Design review of a minibinder for an N4 Gp49/Sf6 Gp66 family protein

A single alanine on a target helix meets three binder side chains at once. Around it lie hydrophobic and charged helical residues, with strands alongside. The target is an N4 Gp49/Sf6 Gp66 family protein from Paraburkholderia acidiphila, possibly just one domain of it.

Target sequence: MTITEKRMEGANLEPQPYVSLADVQREIRSVHYFTAYDGVRGSTPPGLRSYVPRQALKAVTFCVLELRNGFIVTGESVCARDDAFDDEKGRAHALERAMEKLTGYVIYAWKSAQS

Starting design: SSEISRLLARYENAGPEERLEILRELRRVLRRMYRDFREDPENRKRPDYELIEQQFETNLRLVNFFIRQLEKGDESDAGSVESLFLVAAALEEN

The 94-residue binder meets the target mainly through its fourth and fifth helices, and its L62, F66 and S80 surround that alanine, target A92. All structures and binding outcomes here come from computation, not measurement.

The first round makes R68I and L86I. Binder R68, on helix 4, forms a salt bridge with target D86, while L86, on helix 5, packs against target L21, Q25 and M99. The variant shows greatly reduced predicted binding. The binder docks differently, with I68 grazing target K89 and H93 and I86 grazing Y18. Losing the charge pair or branching a packed side chain near its backbone could each be responsible.

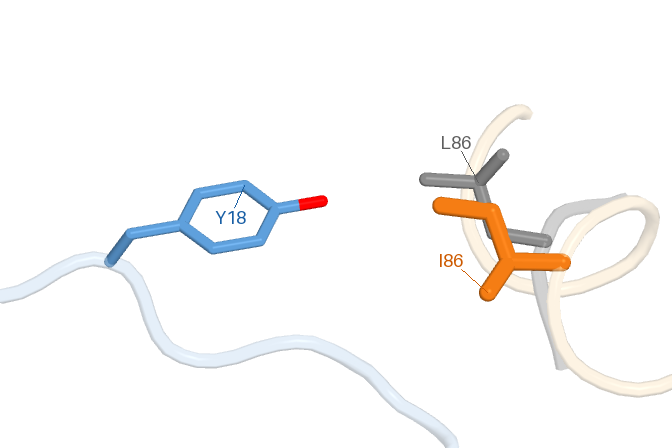
L86I near target Y18, with the old binder laid onto the new pose, the old side chain gray, the new one orange and target residues blue. Only one of the repeated predictions is pictured each time, with dashes for its possible hydrogen bonds; the text counts only contacts that most of the models share.

Next come L51T and V87I on helices 4 and 5. L51 rests on target H32, and V87 sits between target V31 and L95. The computed result is far weaker binding, with no reliable docking. Threonine offers less hydrophobic surface, and isoleucine may overfill the space that valine occupies.

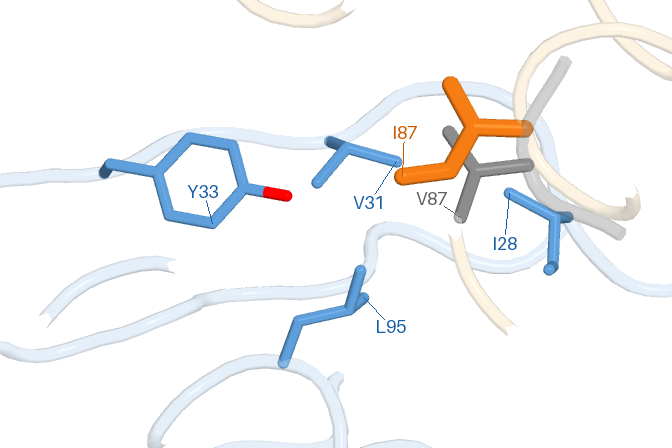
V87I on the earlier pose, with target I28, V31, Y33 and L95.

E12R and G79R each introduce an arginine. E12, on helix 1, touches target M1, and G79, on helix 5, just reaches target E96. This variant is predicted to bind much more weakly than the best design so far, and it finds no convincing pose. Arginine could in principle pair with E96, but the glycine position may lack room for it.

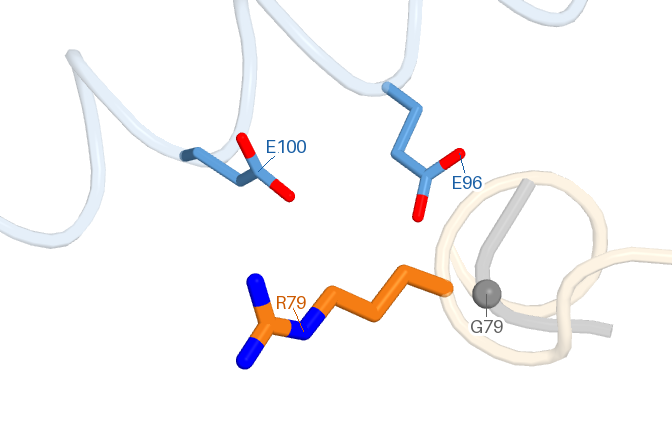
G79R on the earlier pose, with target E96 and E100.

Consider L86T with V87S, at the neighbors that cover target L21, Q25 and M99, and V31 and L95. Predicted affinity is sharply lowered, and the complex becomes uncertain. Two small hydroxyl side chains probably make poor partners for this largely hydrophobic patch.

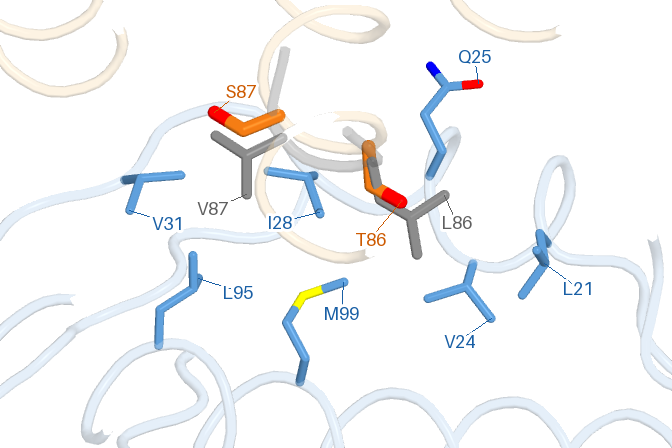
L86T and V87S on the earlier pose, with target L21, Q25, V31, L95 and M99.

The next round pairs Q55M with A89L. Q55, on helix 4, packs on target S30 and hydrogen bonds to the backbone of V31, while A89, on helix 5, lies against target Q25. The variant shows a large drop in modelled binding and no dependable pose. Methionine cannot replace the amide's bond to the strand, and leucine may crowd Q25.

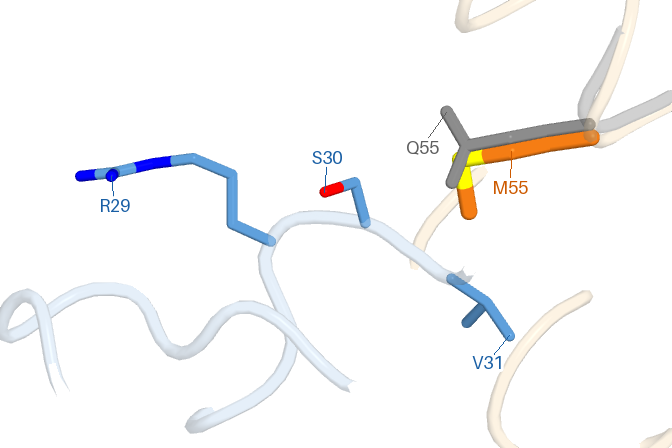
Q55M on the earlier pose, with target R29, S30 and V31.

E12I and G79F put hydrophobic side chains at the positions beside target M1 and E96. Binding is computed to be far weaker, again without a settled pose. A ring fares as arginine did, which would fit a shortage of space at 79, although both rounds also remove E12.

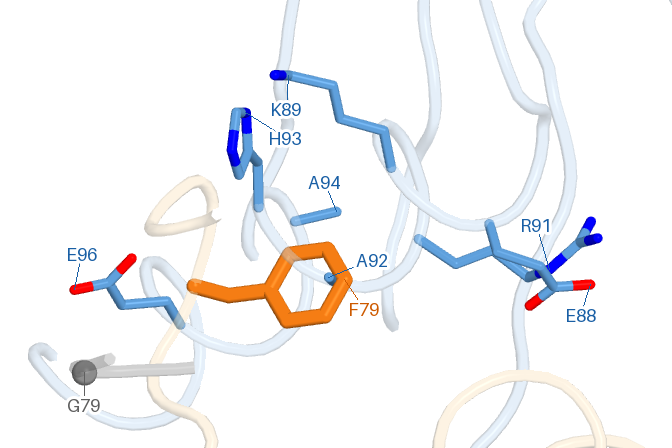
G79F on the earlier pose, with target A92, H93, E96 and their neighbors.

A9V changes a helix 1 residue with no lasting target contact, and T58A changes the helix 4 residue against target Y33. This variant is a stronger predicted binder than the best design so far, and both mutations carry forward. A58 still packs on Y33, and V9 makes no regular target contact. Binder D77 and E82 gain packing on target K89 and L21, while L51 leaves H32. Alanine may steady the helix or seat it closer, but the two contributions cannot be separated.

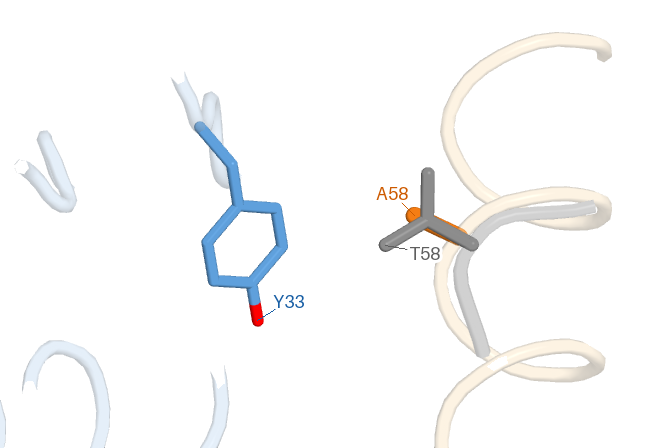
T58A beside target Y33.

Consider L84I and E93D, both on helix 5. L84 brushes target L95, and E93 hydrogen bonds to target Q25. Expected affinity falls steeply, and no clear binding mode emerges. Aspartate may be too short to reach Q25, and both new residues favor helices less than the old ones.

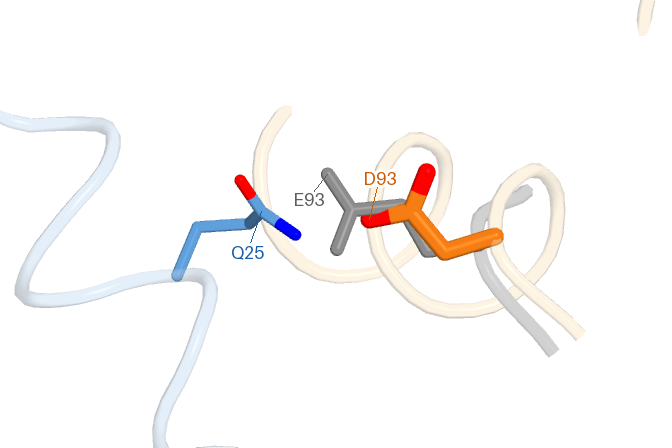
E93D on the earlier pose, with target Q25.

R61G and A90H follow. R61, on helix 4, packs on target E88 and forms a salt bridge with it, though close to the like charge of R91. A90, on helix 5, packs on target I28. The variant shows reduced predicted binding. H90 packs on I28 and R29 and hydrogen bonds to their backbones, but G61 hardly reaches E88, and binder D77 loses target K89 and H93. The lost charge pairs and a flexible glycine in the helix may outweigh the histidine's gains.

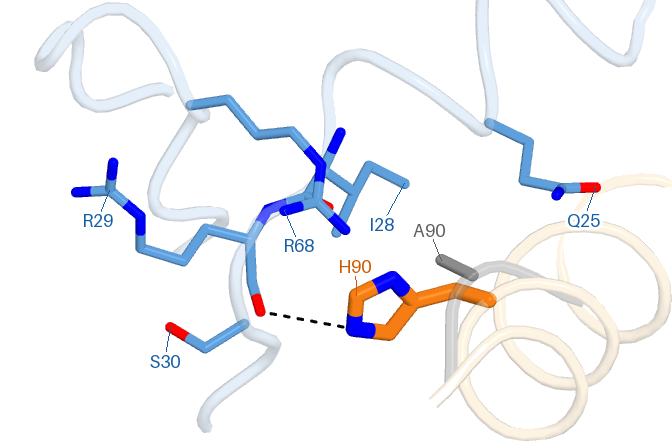
A90H with target Q25, I28, R29, S30 and R68.

L86M and E93K alter the leucine on target L21, Q25 and M99 and the glutamate bonded to Q25. Computed binding is weaker. M86 keeps L21 and M99 and trades Q25 for V24, while K93 only skims target Q25 and R68. Binder L51 regains target H32, and D77 stops packing on K89. Since methionine still fills the patch, the lost hydrogen bond and a positive charge near target R68 are plausible causes.

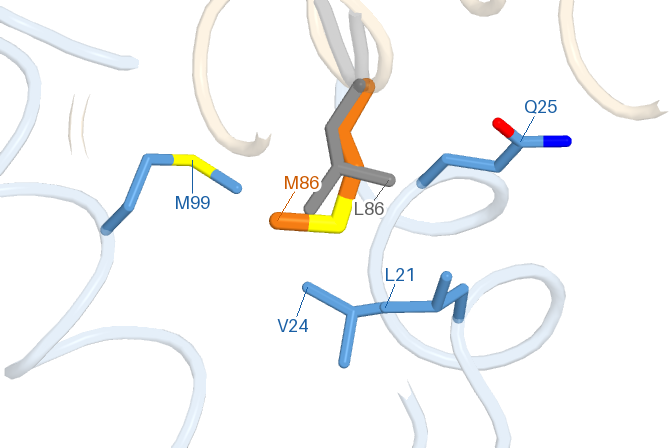
L86M with target L21, V24, Q25 and M99.

The next round makes G79K, beside target E96, and L86G, over target L21, Q25 and M99. The variant is modelled as a far weaker binder than the best design so far, with no trustworthy pose. Glycine presumably leaves the hydrophobic patch bare, and lysine again adds bulk at 79.

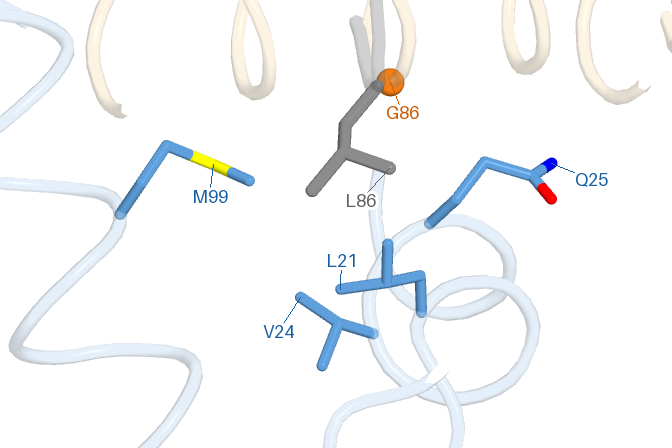
L86G on the earlier pose, with target L21, V24, Q25 and M99.

Consider S5L and S83A. S5, on helix 1, has no consistent target contact, and S83, on helix 5, packs on target L95 and M99. Predicted affinity is raised, and both mutations are kept. L5 now reaches target A22, and A83 holds the serine's contacts. Binder L86 shifts from target Q25 to V24, and D77 loses its packing on K89. The gain may come from leucine extending the interface, from removing a hydroxyl at a hydrophobic surface, or from both.

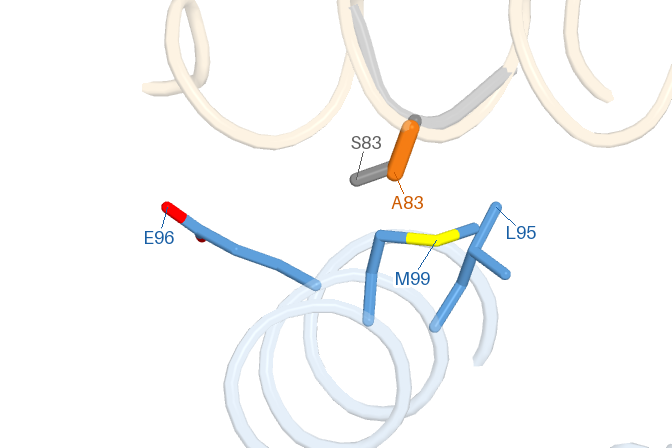
S83A with target L95, E96 and M99.

S80A and N94Q come next. S80, on helix 5, packs on target A92 and hydrogen bonds to its backbone and to E96. The binder's terminal N94 hydrogen bonds to target R68. The variant shows heavily reduced predicted binding and cannot be placed with confidence. Alanine cannot make the serine's bonds and glutamine moves the amide outward, but this round alone cannot assign the loss.

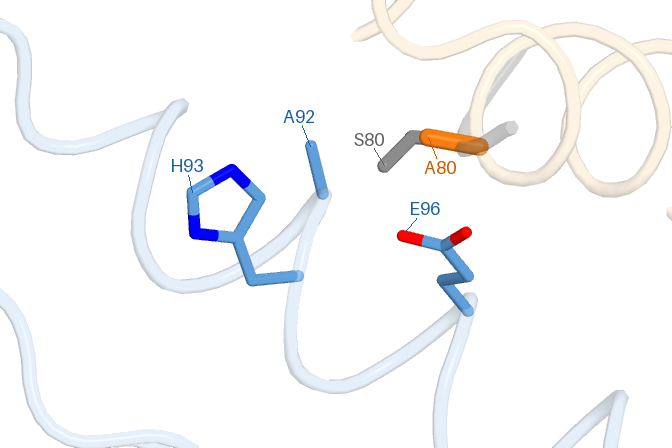
S80A on the earlier pose, with target A92, H93 and E96.

Another round combines S80A, at the serine bonded to target A92 and E96, with E42A, on helix 3 and without a steady target contact. Computed binding is essentially unaltered, and the pair is not adopted. A80 packs on A92 and E96, while A42 remains uninvolved. The serine's hydrogen bonds thus look dispensable, which points toward N94Q as the cause of the previous loss.

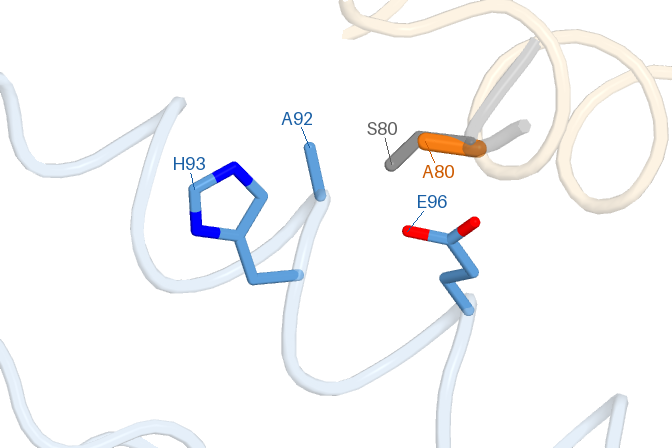
S80A with target A92, H93 and E96.

E93L and N94D change the binder's last two residues, which hydrogen bond to target Q25 and R68. This variant is expected to bind far more weakly than the best design so far. Neither new residue holds a contact, even though aspartate might have paired with R68. The pose shifts, separating binder R61 from target E88 and F65 from D86, so the terminal bonds may help position the whole binder.

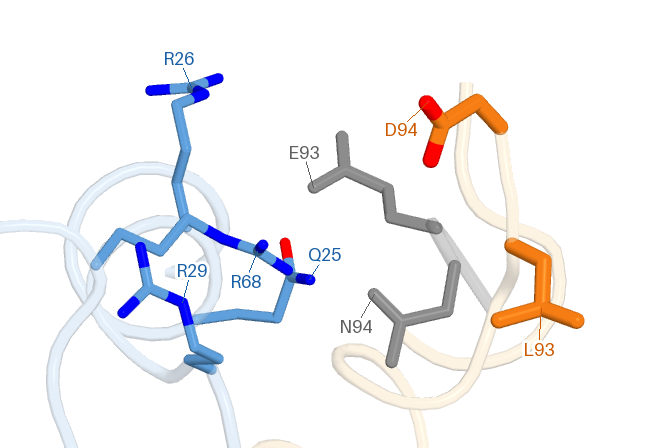
E93L and N94D with target Q25, R26, R29 and R68.

Consider S80E and V87M, which replace the serine against target A92 and E96 and the valine between V31 and L95. Modelled affinity is greatly lowered, and the docking is unresolved. Glutamate brings bulk and a like charge toward E96, and methionine may not fit the valine's space.

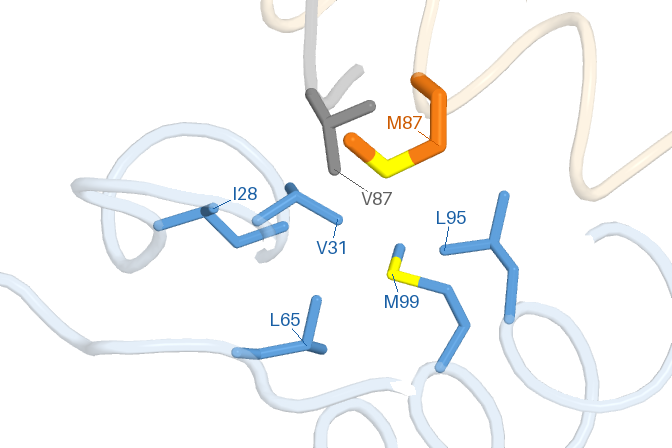
V87M with target I28, V31, L65, L95 and M99.

L5A and F65M shrink the leucine on target A22 and the helix 4 ring spanning target D86, E88 and K89. The variant shows much reduced predicted binding, with no credible pose. Alanine probably falls short of A22, and flexible methionine lacks the ring's broad face. Either could account for the loss.

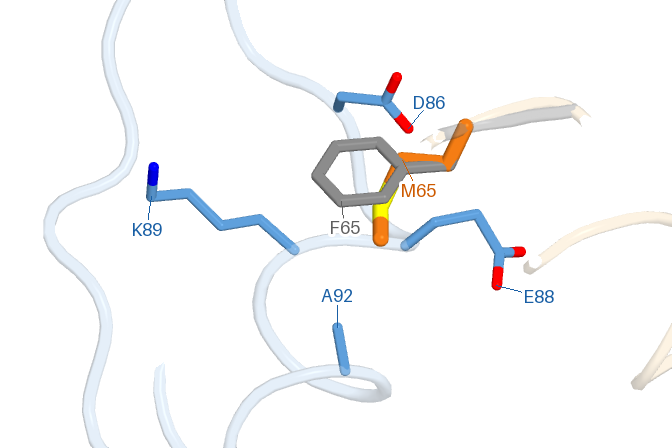
F65M on the earlier pose, with target D86, E88, K89 and A92.

The best design overall carries S5L, A9V, T58A and S83A. It is predicted to bind far better than the start, with a confidently modelled interface that also places binder L8 on target L21 and pairs E82 with target K6.

Final design: SSEILRLLVRYENAGPEERLEILRELRRVLRRMYRDFREDPENRKRPDYELIEQQFEANLRLVNFFIRQLEKGDESDAGSVEALFLVAAALEEN

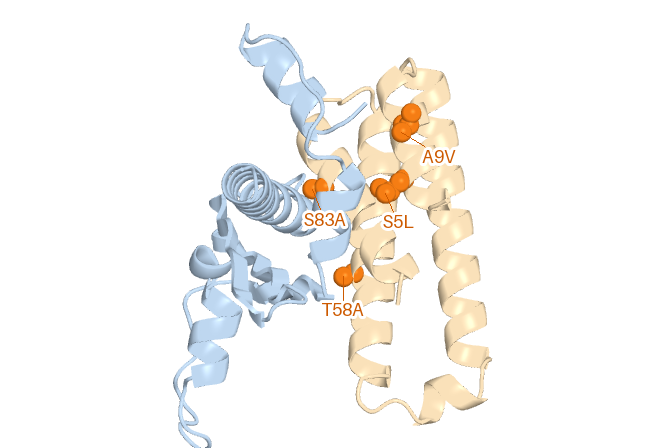
The final complex, with the target pale blue, the binder pale orange and the side chains that differ from the start as orange spheres.

The predictions favor closely fitted hydrophobic side chains on this target, though every mutation was tried in a pair, so single-position preferences remain inferences. On the binder, that means L86 over target L21, V24 and M99, V87 between V31 and L95, and L5 reaching A22. Small residues suit 58, against target Y33, and 83, against L95 and M99, while either serine or alanine serves at 80. F65 covers target D86, E88 and K89, and L62 and F66, never varied, pack on A92.

Around that core, the favored designs keep binder R61 and R68 paired with target E88 and D86, Q55 bonded to the V31 backbone, and E93 and N94 bonded to target Q25 and R68. The predictions argue against large residues at 79, polar residues or glycine at 86, resizing V87, and even conservative changes to the binder's last two residues.